Designing a minibinder against a bacterial ester cyclase

The target is an ester cyclase from a Bacteroidota bacterium, or possibly one domain of it: MSANDILKLHEAVIDSWNRHDTKKFATYVDENVVWYDIGSPEAIRGKAGAEEFLNGWITGFPDFTMKTLNTVVADDKIAVELEFSGTNTGPLKVGDQPEISATNKKVKNRGCYFGKVKNGKFIEVRSYPDLAGMMMQLGLMEIHEAHA

The starting minibinder is: SEDLTEEEYERKQKEFLEQLEKALEELANNPNLPAKEKFYLFLQILLVASQAMQQFPQDNSPIQKKFIKEYKKIRNKYLKKIKEQMAKEKKEKQ

A model of the two together, with the target as the first chain:
Amino acid sequence: MSANDILKLHEAVIDSWNRHDTKKFATYVDENVVWYDIGSPEAIRGKAGAEEFLNGWITGFPDFTMKTLNTVVADDKIAVELEFSGTNTGPLKVGDQPEISATNKKVKNRGCYFGKVKNGKFIEVRSYPDLAGMMMQLGLMEIHEAHA
Amino acid sequence: SEDLTEEEYERKQKEFLEQLEKALEELANNPNLPAKEKFYLFLQILLVASQAMQQFPQDNSPIQKKFIKEYKKIRNKYLKKIKEQMAKEKKEKQ
Repeated sequence: MSANDILKLHEAVIDSWNRHDTKKFATYVDENVVWYDIGSPEAIRGKAGAEEFLNGWITGFPDFTMKTLNTVVADDKIAVELEFSGTNTGPLKVGDQPEISATNKKVKNRGCYFGKVKNGKFIEVRSYPDLAGMMMQLGLMEIHEAHA
Repeated sequence: SEDLTEEEYERKQKEFLEQLEKALEELANNPNLPAKEKFYLFLQILLVASQAMQQFPQDNSPIQKKFIKEYKKIRNKYLKKIKEQMAKEKKEKQ
């Protein structure tokens, strides 16, 4: 695949996320895809795993949008910096956290992923959302301030 | 040469679970924290734990499956304890 083909694949994935279309998203991953998300103790596997992962974000943030900030393509791999924006109006799990009730907080959260592509589909993903930043914006985590 | 043997991973997994359980037990039994603060600290401990678990294989081996099962058992045990305290505090406030 050319670098341009891999960039188009990424753009199609982001479009499917921004349309909240789990079935369309699943067409861009291999049936045996393995997805290592830094916040999950287990790898996300296959089209069903990918759909469930996206559905979790749709449920927690029914108004979310994703924006590509930076991309780098080399050989069969892509690295992407992303920005996620949304309002937490539904129940949410952040990483391996217990499900929490909606906080009604707005978030603007960055992250990155590394993808490997074969035959026009992702076969491996490593994702690194800023989960601490997300939890702070949701009011579920505080940084301890040093005050006299 | 860069990967650990199954026996070494299993030993490290056991040590990790023991440390996690100790931290969660100390949190759950802390008499100076309201349940809401325990819940926020619990979430933070799980975030750190999930990231630390990346040091272990992410395969479907019996050893890894047993490890994940034991992790979830510990997580759920202490989540239940903290939620029970939250429910008691809510009733007392009413």

All structures and changes in binding described here are computed, not measured.

How would you characterise the effect of Q58R on binding? Neutral: predicted binding is about the same, so the starting sequence remains the working design. In a binder loop, Gln58 rests against target Tyr36 and hydrogen-bonds through its own backbone to target Arg45. Arginine keeps these contacts and adds hydrogen bonds to the backbone of target Asp37 and Ser40. Losses elsewhere, including the bond from binder Tyr71 to target Asp96, may cancel the gain.

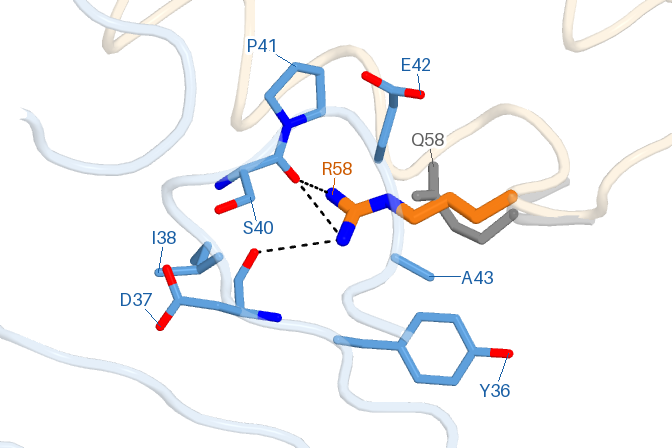
Q58R near target Tyr36, Asp37 and Ser40, with the old side chain gray, the new one orange and target residues blue. Each close-up shows one of several predicted models, with close polar atoms joined by dashes; the description keeps to bonds found in a majority of the models.

Is F42L+Q58E something you would regret ordering? Probably, since predicted binding gets worse. Phe42, in binder helix 2, lies against target Pro98, and leucine offers less surface. Glutamate at binder position 58 brings a negative charge near target Glu42. Either could hurt, but the variant cannot be placed reliably on the target, and the effects cannot be separated.

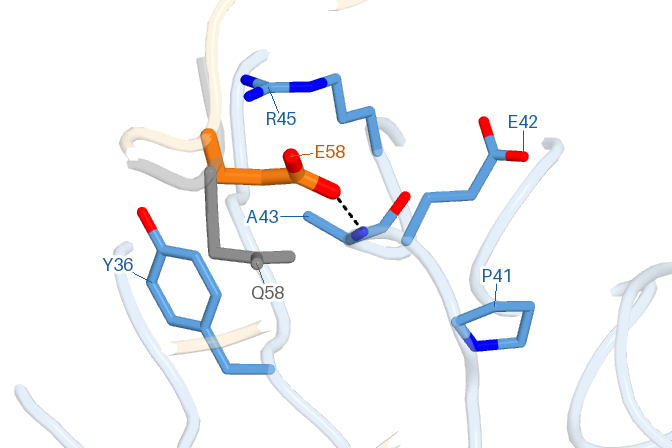
Q58E with target Tyr36, Glu42 and Arg45.

Does the Y71V variant bind more tightly or more loosely than the working design? More loosely, by prediction. Tyr71, in binder helix 3, touches target Pro41 and Asp96 and hydrogen-bonds to the latter. The variant's bound arrangement is uncertain, but valine is probably too short to fill this space and has no hydroxyl.

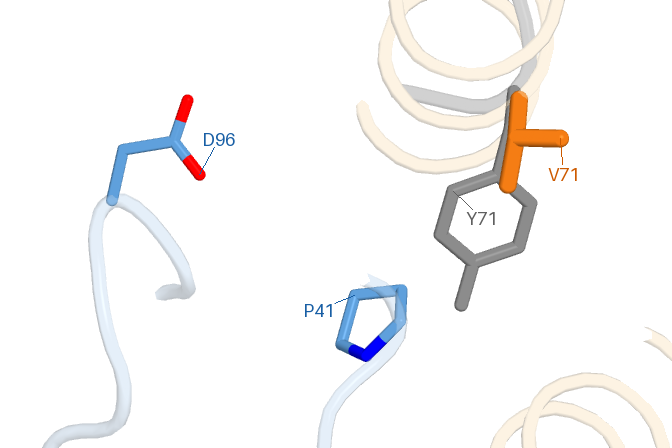
Y71V with target Pro41 and Asp96.

Is the M53Q variant predicted to bind more strongly? No, it appears to bind more weakly. Met53, in binder helix 2, sits against target Pro41. The proline ring plausibly suits a nonpolar neighbour better than an amide, though there is no dependable model of the new contacts.

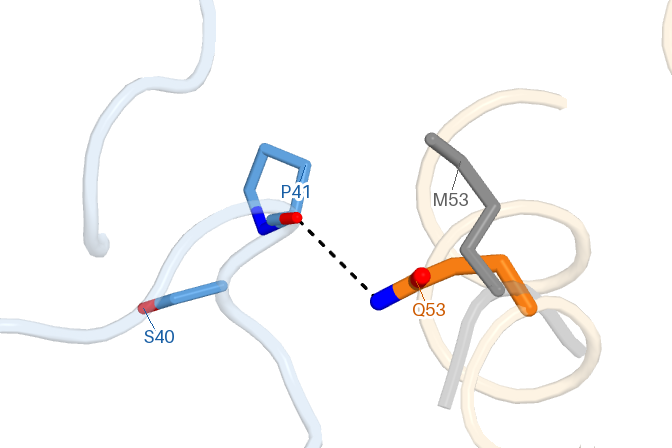
M53Q beside target Ser40 and Pro41.

What effect does Q44Y have on binding? A neutral one: predicted binding is essentially unaltered, and the substitution is not kept. From binder helix 2, glutamine and tyrosine both lean on target Met141. Binder Leu46 gains a contact with target Gln97, to no evident benefit.

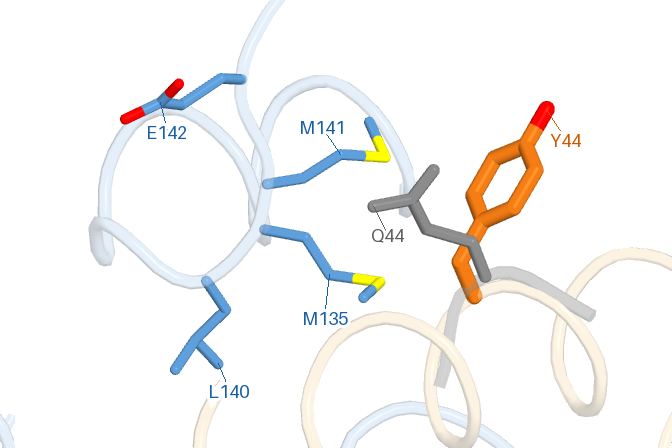
Q44Y near target Met135, Leu140 and Met141.

Would you regret ordering Y71F? Probably; binding is expected to worsen. Phenylalanine retains the ring of binder Tyr71 but lacks the hydroxyl that can bond to target Asp96. No trustworthy complex emerges, yet this result and the valine result together suggest that a nonpolar side chain is not enough here.

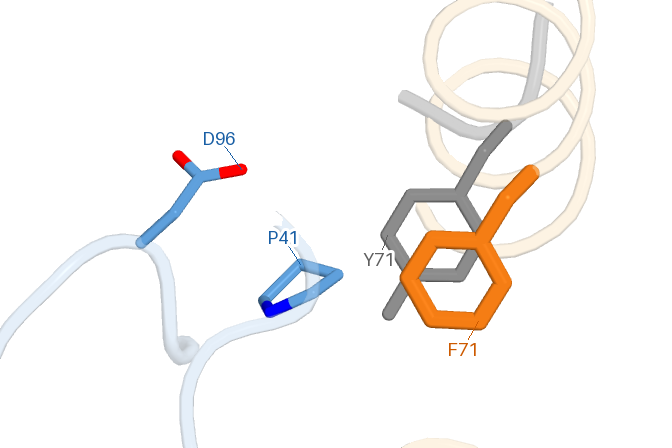
Y71F with target Pro41 and Asp96.

Does Y40K tighten or loosen binding? It tightens predicted binding and joins the working design. Tyr40, in binder helix 2, presses on target Leu140, whereas lysine only grazes that residue and Gly139. The surrounding contacts shift: binder Leu43 meets target Ile100, binder Gln44 hydrogen-bonds to the backbone of target Leu140, and binder Lys72 forms a salt bridge with target Asp96. Meanwhile binder Phe39 and Phe42 lose their packing, and Leu43 loses its backbone bond to target Gln97. Removing the bulky ring may let the helices settle more favourably.

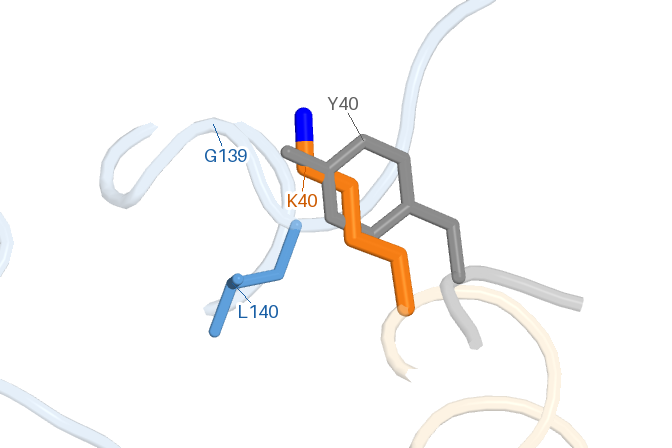
Y40K beside target Gly139 and Leu140.

Is L43F predicted to strengthen binding? No, it appears to weaken it. At this position in binder helix 2, both side chains touch target Ile100, and contacts are even added elsewhere. The contacts do not explain the result, although the ring may fit less comfortably than leucine.

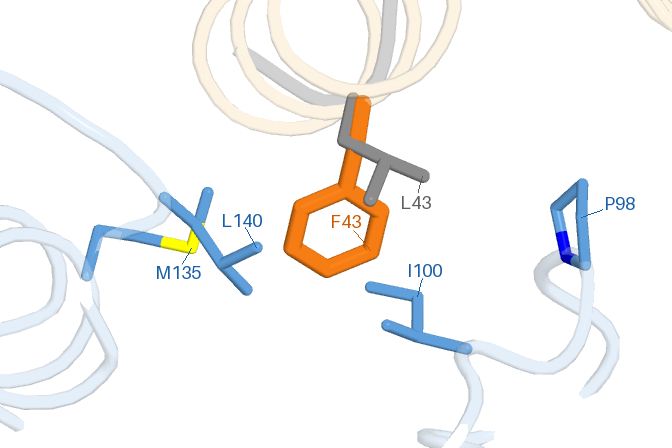
L43F among target Pro98, Ile100, Met135 and Leu140.

How would you describe the effect of S50A+N60M? Favourable: predicted binding improves, and both substitutions are carried forward. In binder helix 2, Ser50 hydrogen-bonds to the backbone of target Gly39, while alanine simply nestles against it. In the binder loop, Asn60 hardly reaches target Arg45, while methionine lies against it. Better nonpolar packing could explain the gain, but neither substitution can be credited alone.

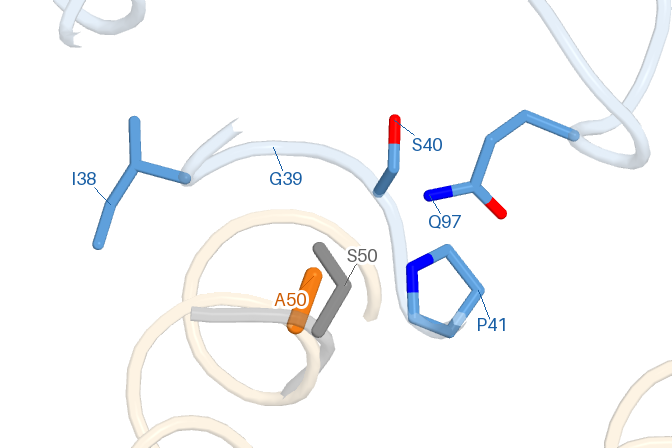
S50A near target Gly39, Ser40 and Pro41.

Would ordering Q44Y+I68L be a cause for regret? Probably, as computed binding declines. Binder Tyr44 still touches target Met141 but gives up glutamine's hydrogen bond to the backbone of target Leu140. In binder helix 3, Leu68 meets target Glu42 as isoleucine does. Q44Y is neutral in the earlier design, which has no such bond to lose, so that loss may matter here, but I68L could also be responsible.

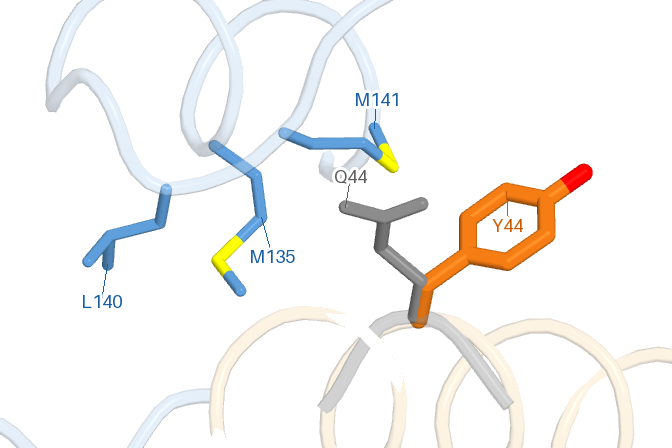
Q44Y with target Met135, Leu140 and Met141.

Does the L43W variant hold the target more tightly or more loosely? More loosely, the prediction says. Binder Leu43 now contacts target Ile100 and Leu140. Tryptophan keeps Ile100 and reaches target Gln97 and Pro98, but leaves Leu140. With phenylalanine also disfavoured, this site seems to prefer a medium aliphatic side chain to an aromatic one.

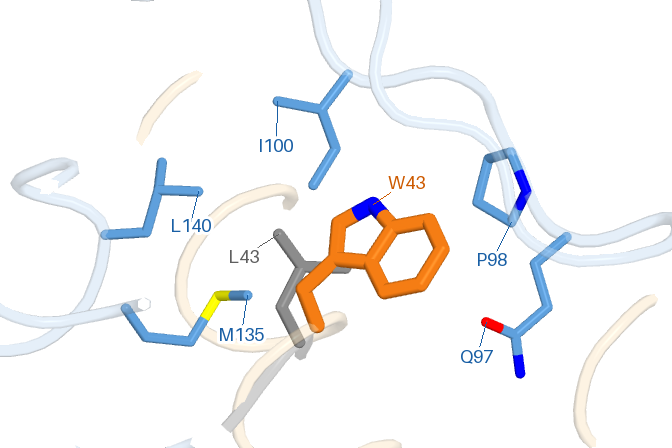
L43W among target Gln97, Pro98, Ile100 and Leu140.

Is the I68R variant predicted to bind more strongly? No, it appears comparable, and the binder keeps Ile68. Arginine preserves the packing against target Glu42 and adds a salt bridge to it. The cost of shedding water and ordering a long side chain may offset that attraction.

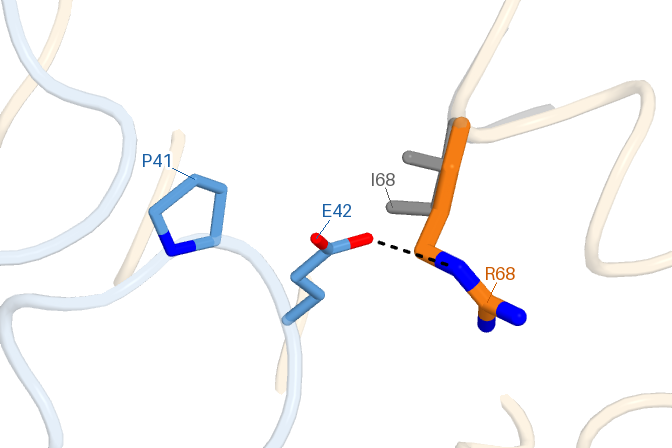
I68R beside target Pro41 and Glu42.

How does Q44K affect binding? Unfavourably: predicted binding suffers. Lysine stays against target Met141 but loses the hydrogen bond from binder Gln44 to the backbone of target Leu140. Other contacts come and go, but as with Q44Y+I68L, the result is consistent with a useful role for glutamine's amide.

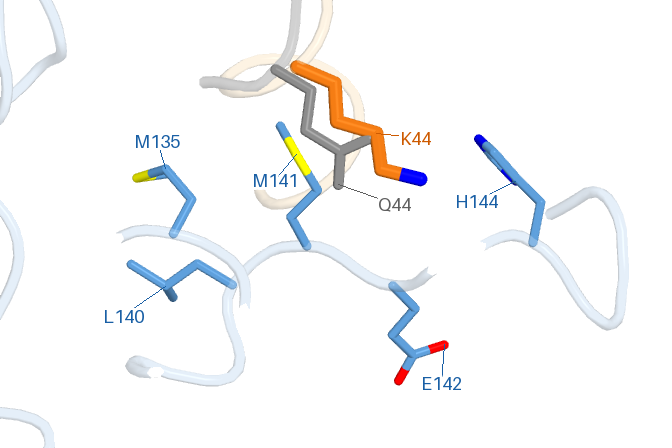
Q44K near target Leu140, Met141 and Glu142.

Is A50W an order you would regret? Probably, because modelled binding gets worse. Binder Ala50 sits against target Gly39. Tryptophan also extends to target Gln97 and Asp96, hydrogen-bonding to the aspartate, but binder Gln54 loses its bond to the backbone of target Ser40. The large ring may wedge the helix away from this target loop.

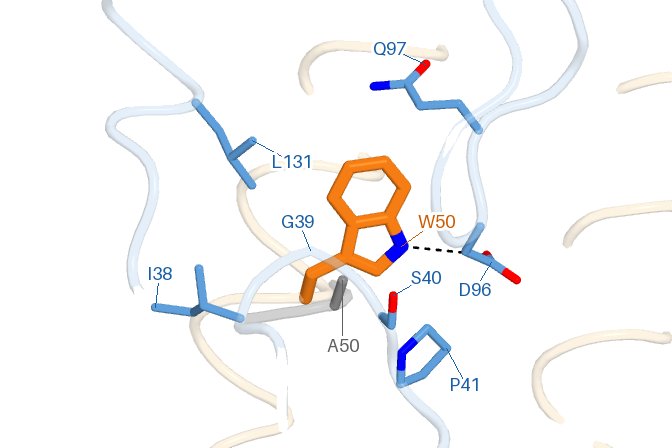
A50W among target Gly39, Ser40, Asp96 and Gln97.

Does Q54H make binding tighter or looser? Tighter, by prediction, so it enters the working design. Gln54, in binder helix 2, touches target Ile38 and hydrogen-bonds to the backbone of target Ser40. Histidine keeps both interactions, adding contact with target Tyr36 and a bond to the backbone of target Asp37. Its flat ring, able to donate and accept hydrogen bonds, seems suited to this mix of aromatic surface and exposed backbone.

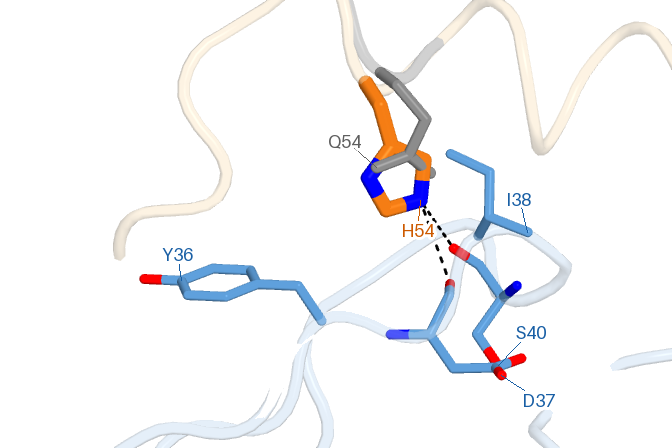
Q54H with target Tyr36, Asp37, Ile38 and Ser40.

Is Y9R predicted to give stronger binding? No, binding appears comparable, and the substitution is not kept. Position 9 lies in binder helix 1, where neither side chain makes lasting contact with the target, which probably explains the indifference.

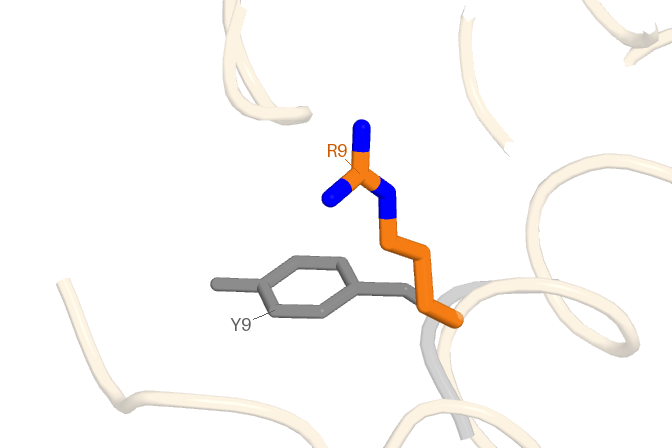
Y9R, with no target residue close enough to be drawn.

The best design carries Y40K+S50A+Q54H+N60M and is predicted to bind far better than the start, with a confidently modelled interface. Its sequence is: SEDLTEEEYERKQKEFLEQLEKALEELANNPNLPAKEKFKLFLQILLVAAQAMHQFPQDMSPIQKKFIKEYKKIRNKYLKKIKEQMAKEKKEKQ

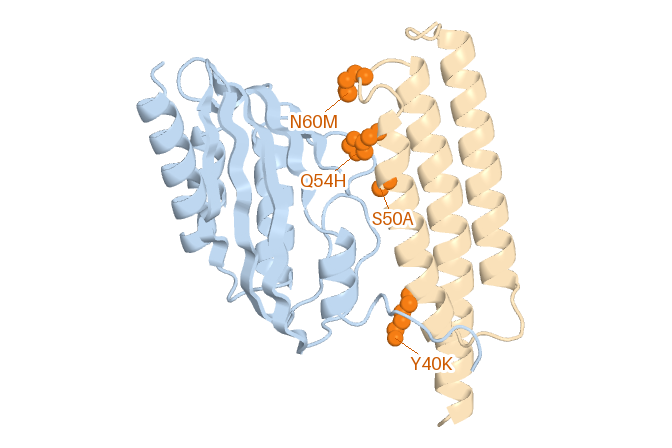
The final complex, with the target pale blue, the binder pale orange and the side chains that differ from the start as orange spheres.

The predictions favour a binder whose helix 2 carries much of the interface. Near target Pro98, Ile100 and Leu140, they prefer lysine over tyrosine at binder position 40, leucine at 43 and a hydrogen-bonding glutamine at 44. Along target Tyr36 to Pro41, they favour a small residue at binder position 50, nonpolar methionine at 53 and histidine at 54. In the binder loop, Gln58 bonds to the target backbone and Met60 lies against target Arg45, though Met60 and Ala50 are supported only as a pair. From helix 3, binder Tyr71 covers target Pro41, while the positive Lys72 and Arg75, neither varied here, pair with the target's acidic patch at Glu42 and Asp96.

The predictions argue against aromatic residues at binder position 43, lysine at 44, great bulk at 50, a polar amide at 53 and loss of the tyrosine hydroxyl at 71. Extra contacts alone do not ensure better predicted binding: the target seems to favour side chains that fit the available space and preserve neighbouring bonds to its backbone.